Interviewer: How does a binder grip a helical surface where greasy side chains lie among charged ones?

Designer: It has to cover the nonpolar patches without stranding the charges beside them. That is the problem posed by this target, a bacterial helix-turn-helix transcriptional regulator. Every structure and binding effect here is a prediction from computer-built interfaces, not a measurement.

Interviewer: The target sequence is MTFGEKVKAERTKLGMSQDELAAKIGVTRRIIGSYENDKSRPRGMERYKKLAESLNVNVNYLLSEDDAFIADVEDKYGRRGARQAQELLAEVTGLFAGGEMADEDMREMVDAIQEAYLIAKKNNKKYTPKKYRKDE

The starting binder, an 86-residue miniprotein, is SEEEAIEAVEELEEHVRELIEEIERREDVGDPEVQEFLEELLRIAEISKRLIKRSKNPARILELSLSLLDKVVDIFLEQRAERRRQ

This is the structural model for those sequences.
């Protein structure tokens, strides 16, 4: 399921309207519609957390590992940093879109790119919080 | 072809070597952060070599891999230079 499909499914499961969900997280109904149609994503981890809380799900259910990385980058390094990170990941997906990469190899490449980016941006400390990693 | 894959791998390895040398000229290789970055750069290179060997179009994988490597290194060096100005 896509992010938008998950949001719509969980909202509908709770019997909640788009207006009600928008009110709970402090956005417009239009933004909820955009999420559900995969036209946009919450900006930053705080908005992902509010959305997950409103839907009674763990935030990791709404996030792919890539989404979590981008959201964390935006919170720490701003929108320009998030766009830079998105551009790096888009280059990897270009390889995948051509059918040149198995899913396992793509994940390994994405992990390497994400680690390299975080090292490049950190000011002497790693930024990978444990709560956003797969179960360790 | 195998010949195309061999040539692409050799070109990738040479480019990675050049990127590492550039980092070594500009940074202290004893710095743990530089060592961590070099390890990830090498990991990206190893993955790229596997893709080239498996690909029906090694030249395209090489082109995309070189672009990716260049961008990651540029980000690293730019950020390090910004730190030195602060």
């Amino acid at each position: 399921m896509t992010f938008g499909e998950k949001v719509k499914a969980e909202r509908t499961k709770l019997g909640m309207s788009q207006d009600e969900l928008a009110a709970k997280i402090g956005v417009t109904r239009r933004i909820i519609g955009s999420y559900e149609n995969d036209k946009s994503r919450p900006r930053g981890m705080e908005r992902y957390k509010k959305l997950a809380e409103s839907l009674n799900v763990n935030v990791n259910y709404l996030l792919s590992e890539d989404d979590a990385f981008i959201a964390d980058v935006e919170d720490k390094y701003g929108r320009r940093g998030a766009r830079q990170a998105q551009e790096l990941l888009a280059e990897v997906t270009g390889l995948f879109a051509g059918g040149e990469m198995a899913d396992e190899d793509m994940r390994e490449m994405v992990d390497a790119i994400q680690e390299a980016y975080l090292i490049a941006k950190k000011n002497n400390k790693k930024y990978t919080p444990k709560k956003y990693r797969k179960d360790e | 072809s195998e010949e195309e894959a061999i040539e692409a791998v050799e070109e990738l390895e040479e480019h990675v070597r050049e990127l590492i040398e550039e980092i070594e000229r500009r940074e202290d290789v004893g710095d743990p952060e530089v060592q961590e970055f070099l390890e990830e750069l090498l990991r990206i290179a190893e993955i790229s070599k596997r893709l080239i060997k498996r690909s029906k179009n090694p030249a395209r994988i090489l082109e995309l891999s070189l672009s990716l490597l260049d961008k990651v290194v540029d980000i690293f060096l730019e950020q390090r230079a910004e730190r030195r100005r602060q």

Each step mutates the running best binder. What happens with isoleucine 47 to leucine?

Designer: Ile47, on the binder's second helix, rests against target Glu108 and Met109. The swap is predicted to be harmless, with no gain, so isoleucine stays. Leucine keeps both partners, suggesting that either branching pattern fits.

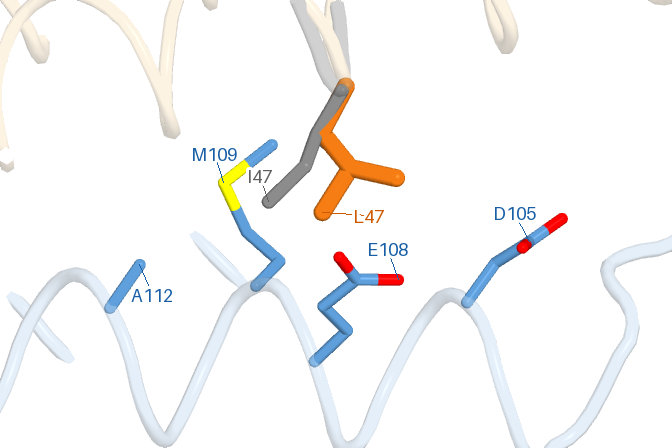
Isoleucine 47 to leucine near target Glu108 and Met109, with the old side chain gray, the new one orange and target residues blue. Dashes in these pictures mark polar contacts in a single prediction; a bond that most other predictions lack is treated as absent in the text.

Interviewer: And arginine 50 to leucine with isoleucine 75 to serine?

Designer: Arg50 forms salt bridges with target Asp105 and Glu108, while Ile75, on the third helix, meets target Tyr117. The pair is predicted to be very harmful and is dropped. No reliable binding arrangement emerges. Losing the charge, the nonpolar bulk or both could be responsible.

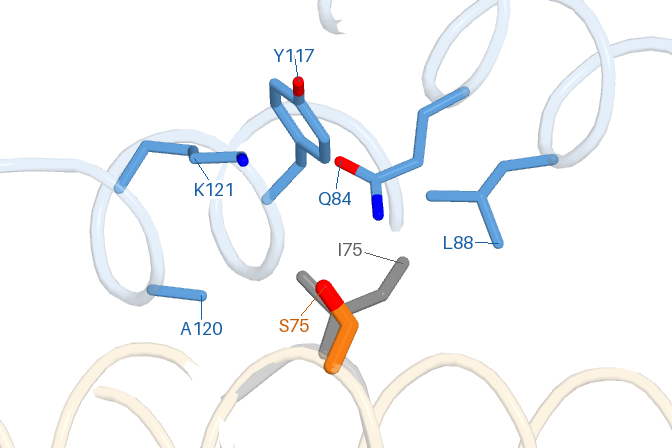
Isoleucine 75 to serine, overlaid on the earlier design's pose, near target Tyr117.

Interviewer: What about leucine 68 to isoleucine?

Designer: Leu68 lies against target Val92 and Ile113. This one is predicted to be harmless, and the running best stands. Isoleucine holds Ile113 and trades Val92 for Glu91, apparently an even exchange.

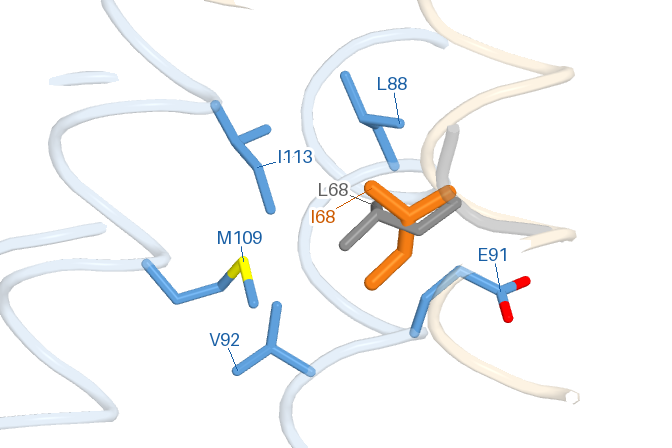
Leucine 68 to isoleucine among target Glu91, Val92 and Ile113.

Interviewer: Suppose we take leucine 68 to tryptophan, with serine 55 to tyrosine?

Designer: Leu68 has those same partners, and Ser55, in a loop, only grazes target Glu100. Together they are predicted to make no real difference, so neither is kept. Trp68 adds target Phe96 and Met109. Tyr55 touches target Met101 and hydrogen-bonds to Asp105 and the Ala102 backbone. But binder Glu33 and Gln79 lose contacts, which may offset the gains.

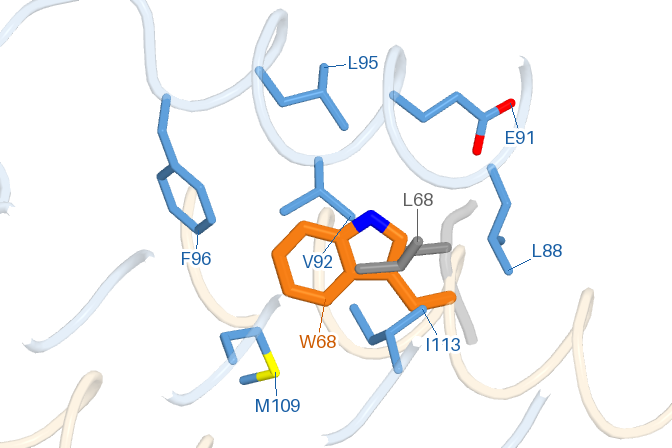
Leucine 68 to tryptophan near target Val92, Phe96, Met109 and Ile113.

Interviewer: How about phenylalanine 37 to tyrosine and arginine 43 to glutamate?

Designer: On the second helix, Phe37 covers target Ala116 and Ile119, and Arg43 leans on target Ala112. The combination is predicted to be harmful and is set aside. The model cannot place this binder with confidence. A hydroxyl on a nonpolar patch, or an acid near the target's glutamates, might be the trouble.

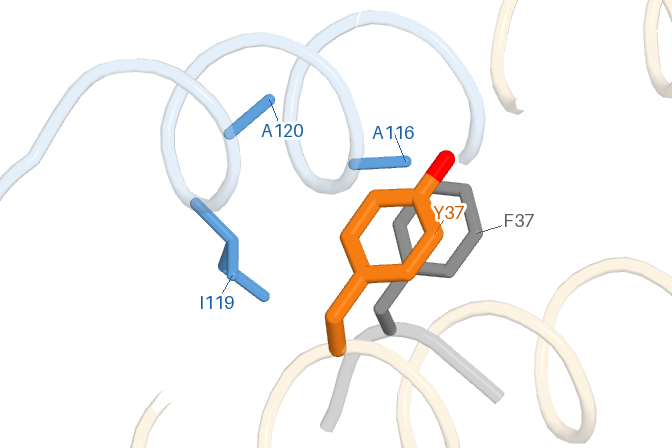
Phenylalanine 37 to tyrosine beside target Ala116, Ile119 and Ala120.

Interviewer: What does valine 72 to leucine do?

Designer: Val72, on the third helix, touches target Leu88. The mutation is predicted to be helpful and enters the running best. Leucine reaches target Ala116 and Tyr117, while binder Leu68 picks up Leu88. Binder Phe37 and Ile75 gain contacts too, though Lys71 loses its packing against target Glu91. The longer side chain probably fills space that valine leaves open.

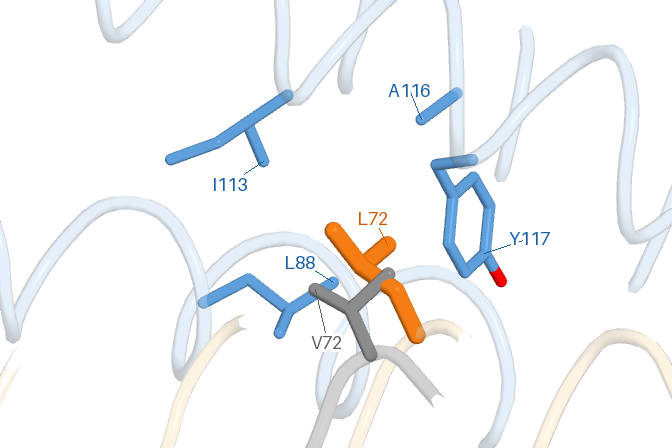
Valine 72 to leucine among target Leu88, Ala116 and Tyr117.

Interviewer: Then phenylalanine 76 to valine with arginine 83 to histidine?

Designer: Phe76 sits on target Ala120. Arg83 hydrogen-bonds to the target's Lys122 backbone and lies against Asn123. The prediction is that the pair is harmful, so both originals remain. Val76 still meets Ala120, but His83 loses the hydrogen bond and just brushes target Tyr127. Shorter reach at either position could explain it.

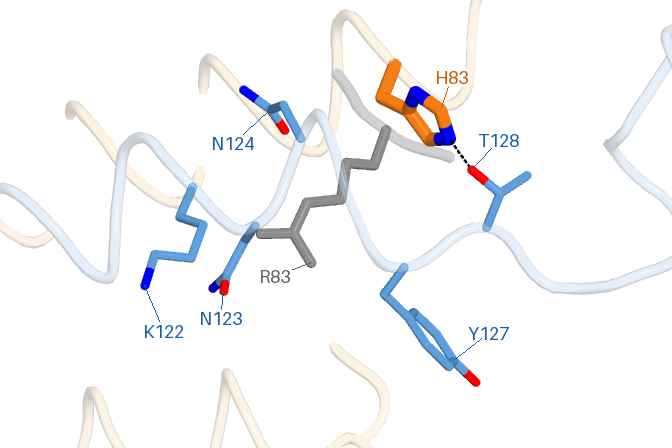
Arginine 83 to histidine near target Lys122, Asn123 and Tyr127.

Interviewer: And isoleucine 44 to alanine?

Designer: Ile44, midway along the second helix, presses on target Ala112 and Ile113. Trimming it is predicted to be harmful, and isoleucine stays. Alanine hardly reaches those residues or Met109, and binder Glu33, Phe37 and Leu64 lose contacts. A lone methyl group likely leaves a hollow in the interface.

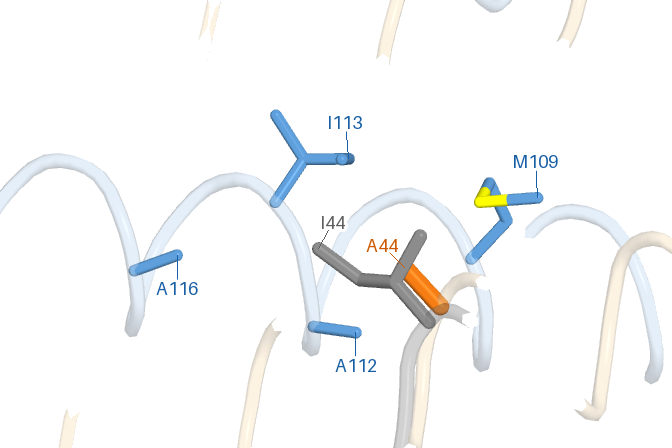
Isoleucine 44 to alanine facing target Met109, Ala112 and Ile113.

Interviewer: What of glutamate 33 to lysine with leucine 68 to alanine?

Designer: Glu33 touches target Lys122, and Leu68 now contacts target Leu88 and Ile113. These are predicted to be harmless, without earning a place. Lys33 only skims the target loop from Lys122 to Asn124. Ala68 retains Ile113, and binder Leu72 takes over Leu88, which may compensate for the lost bulk.

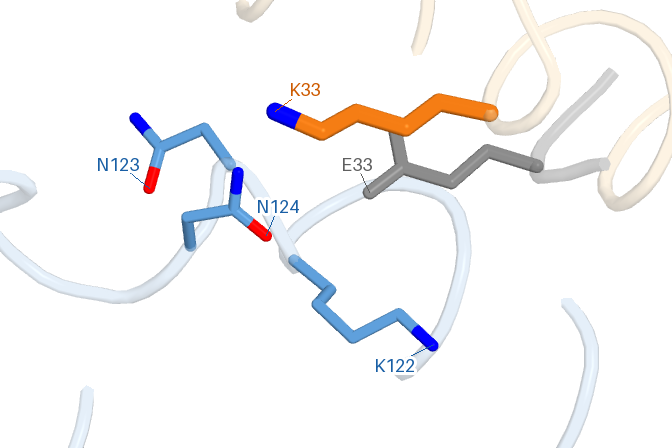
Glutamate 33 to lysine beside target Lys122, Asn123 and Asn124.

Interviewer: How do arginine 43 to asparagine, leucine 64 to valine and glutamate 82 to tryptophan fare?

Designer: Arg43 rests on target Ala112, Leu64 on target Glu91 and Leu95, and Glu82 has no lasting partner. The trio is predicted to be helpful, and all are carried forward. Asn43 scarcely touches Ala112, Val64 keeps both partners, and Trp82 finds no steady contact. The contacts don't explain the gain, and no single mutation can be credited.

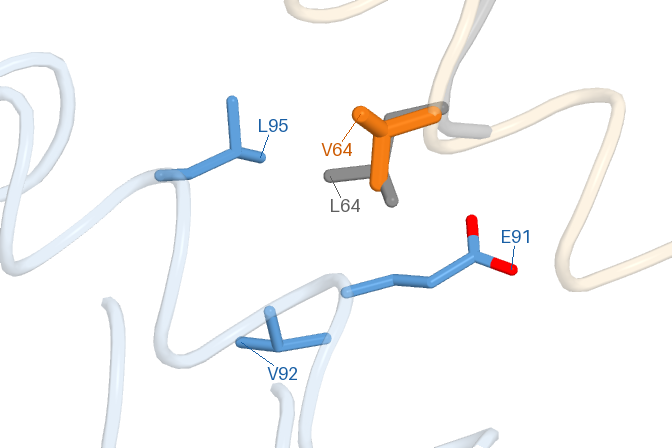
Leucine 64 to valine near target Glu91 and Leu95.

Interviewer: And valine 64 to proline?

Designer: Val64, early in the third helix, lies against target Glu91 and Leu95. Proline is predicted to be harmful, so valine remains. Only the Leu95 contact survives. Proline lacks the backbone hydrogen that a helix uses for bonding, so it may distort this stretch.

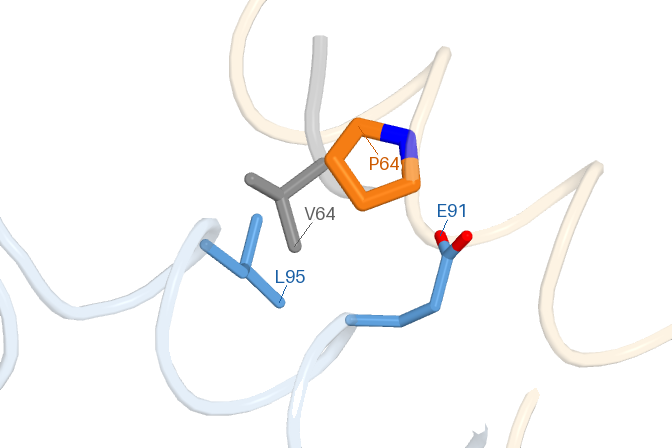
Valine 64 to proline beside target Glu91 and Leu95.

Interviewer: What about glutamate 40 to valine with leucine 51 to isoleucine?

Designer: Both are on the second helix, Glu40 against target Glu115 and Ala116, Leu51 against target Met101 and Asp105. Predicted to be helpful, the pair joins the running best. Val40 keeps its partners and adds target Ile119, while Ile51 makes the same contacts as leucine. Replacing an acid next to Glu115 with a nonpolar group plausibly helps, though neither mutation appears alone.

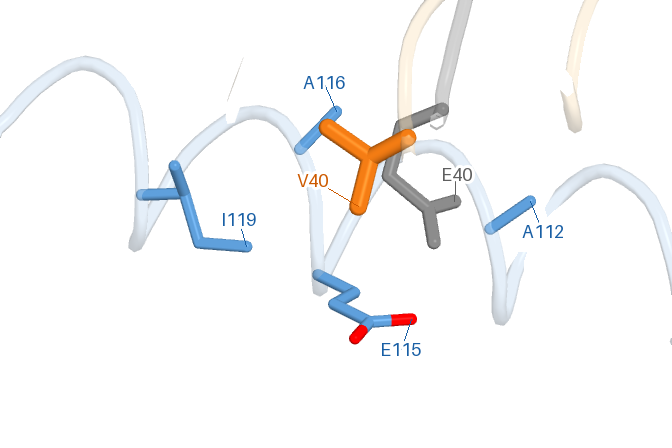
Glutamate 40 to valine near target Glu115, Ala116 and Ile119.

Interviewer: Now lysine 56 to arginine, serine 67 to lysine and lysine 71 to methionine?

Designer: Lys56, in a loop, has no steady partner. Ser67 hydrogen-bonds to target Glu91, and Lys71 forms a salt bridge with it while touching target Leu88. The set is predicted to be neutral and is not adopted. Arg56 stays free, Met71 meets target Glu87 and Leu88, and Lys67 now pairs with Glu91. Moving the salt bridge by one helical turn seems to preserve the balance.

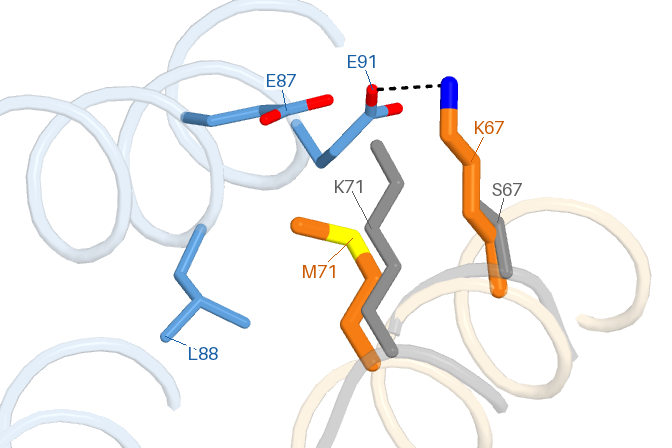
Lysine 71 to methionine and serine 67 to lysine near target Glu87, Leu88 and Glu91.

Interviewer: And arginine 83 to lysine?

Designer: Arg83, near the binder's end, still bonds to the target's Lys122 backbone and touches Asn123. Lysine is predicted to be harmless but no better, so arginine stays. It loses Asn123 yet keeps the hydrogen bond, which may be the more important interaction.

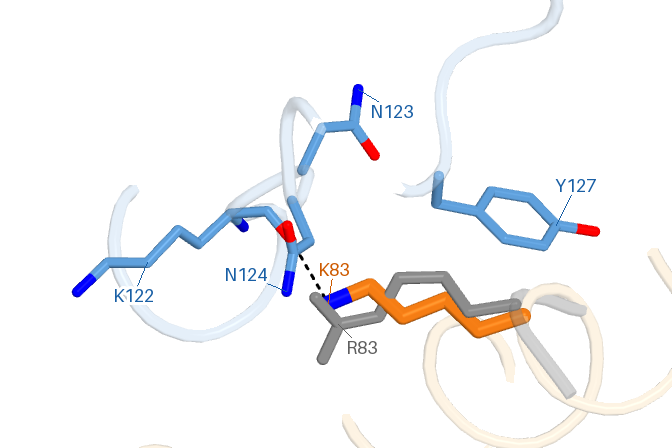
Arginine 83 to lysine near target Lys122 and Asn123.

Interviewer: What follows from isoleucine 51 to glutamine with valine 64 to isoleucine?

Designer: Ile51 contacts target Met101 and Asp105, and Val64 contacts target Glu91 and Leu95. This step is predicted to be harmful and is discarded. Ile64 keeps both partners. Gln51 gains a hydrogen bond to the Asp105 backbone but lets go of Met101. That lost nonpolar contact is a likely cost, although Ile64 may contribute.

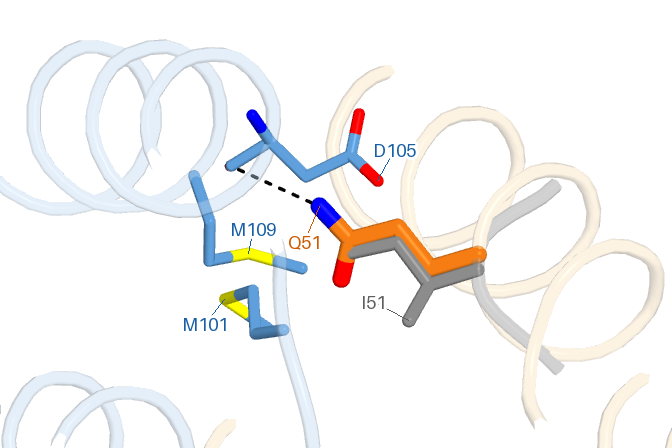
Isoleucine 51 to glutamine near target Met101 and Asp105.

Interviewer: And lysine 56 to arginine by itself?

Designer: Lys56 has no consistent hold on the target. The swap is predicted to be harmless, leaving the running best as it is. Arginine merely grazes target Gly99 and keeps the same charge, so probably little changes.

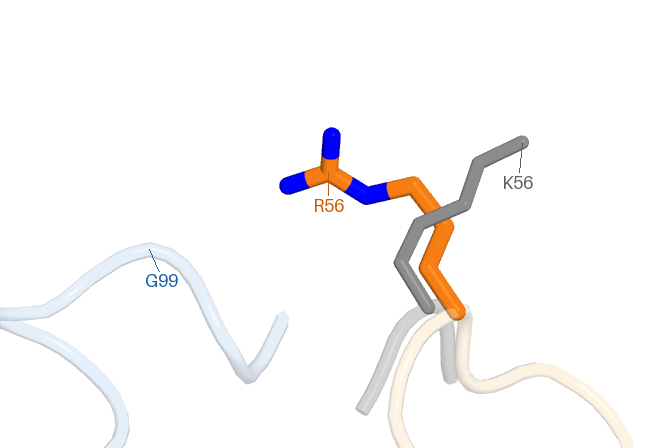
Lysine 56 to arginine near target Gly99.

Interviewer: How about glutamate 36 to aspartate, arginine 54 to tyrosine and leucine 72 to lysine?

Designer: Glu36 touches target Ile119 and forms a salt bridge with Lys122. Arg54 pairs with target Asp105, and Leu72 nestles against target Leu88 and Ala116. The three together are predicted to be severely harmful, and none is kept. No trustworthy pose results. Burying a lysine is generally costly, but disturbing the salt bridges could matter too.

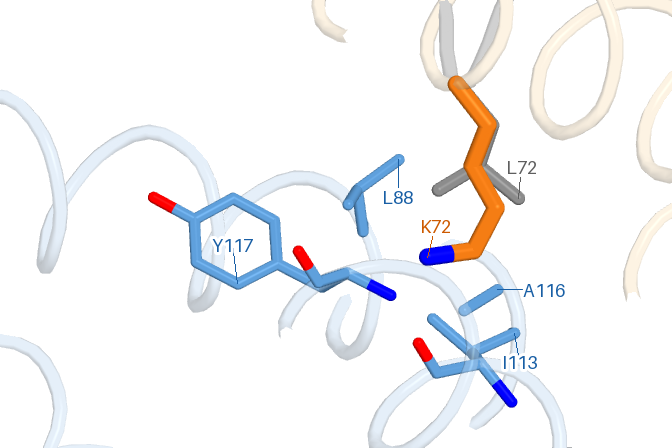
Leucine 72 to lysine, overlaid on the earlier design's pose, among target Leu88, Ala116 and Tyr117.

Interviewer: And asparagine 57 to aspartate with isoleucine 75 to threonine?

Designer: Asn57, in a loop, lightly touches target Glu100, while Ile75 lies against target Gln84, Tyr117 and Lys121. The pair is predicted to be harmful and is left out. Asp57 brings a negative charge close to Glu100, and the more polar Thr75 trades Gln84 for Ala120. Repulsion, poorer packing or both may be at work.

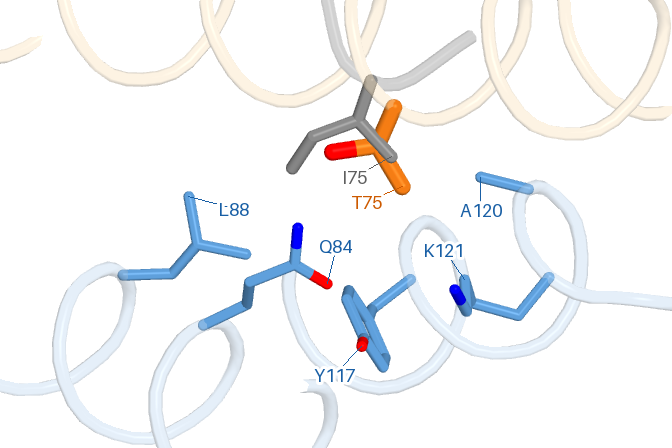
Asparagine 57 aside, isoleucine 75 to threonine is shown near target Gln84, Tyr117, Ala120 and Lys121.

Interviewer: Which design comes out best overall?

Designer: The one carrying Val40, Asn43, Ile51, Val64, Leu72 and Trp82. It is predicted to bind far better than the start, with a confidently modelled interface. Its sequence is SEEEAIEAVEELEEHVRELIEEIERREDVGDPEVQEFLEVLLNIAEISKRIIKRSKNPARILEVSLSLLDKLVDIFLEQRAWRRRQ

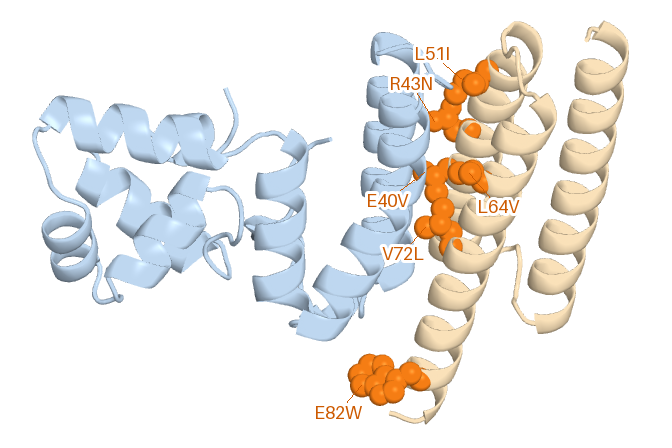
The whole final complex, with the target pale blue, the binder pale orange and side chains that differ from the start as orange spheres.

Interviewer: So what does this target want from a binder?

Designer: The predictions favor two helices presenting a nonpolar face. The clearest evidence is for binder Ile44 against target Met109, Ala112 and Ile113, and Leu72 against target Leu88 and Ala116, where smaller residues do worse. Binder Phe37, Val40, Ile51, Val64, Ile75 and Phe76 extend that face, though their support comes mostly from combined mutations. Position 47 accepts leucine, and 68 tolerates nonpolar residues of many sizes.

Around the rim, the favored design pairs binder Arg50, Arg54 and Lys71 with target Glu108, Asp105 and Glu91, and binder Glu36 with target Lys122. A long hydrogen-bond donor at binder position 83 reaches the Lys122 backbone. The predictions disfavor proline at 64 and, less certainly, polar or charged groups in the nonpolar face, lost salt bridges, and acids placed beside the target's own.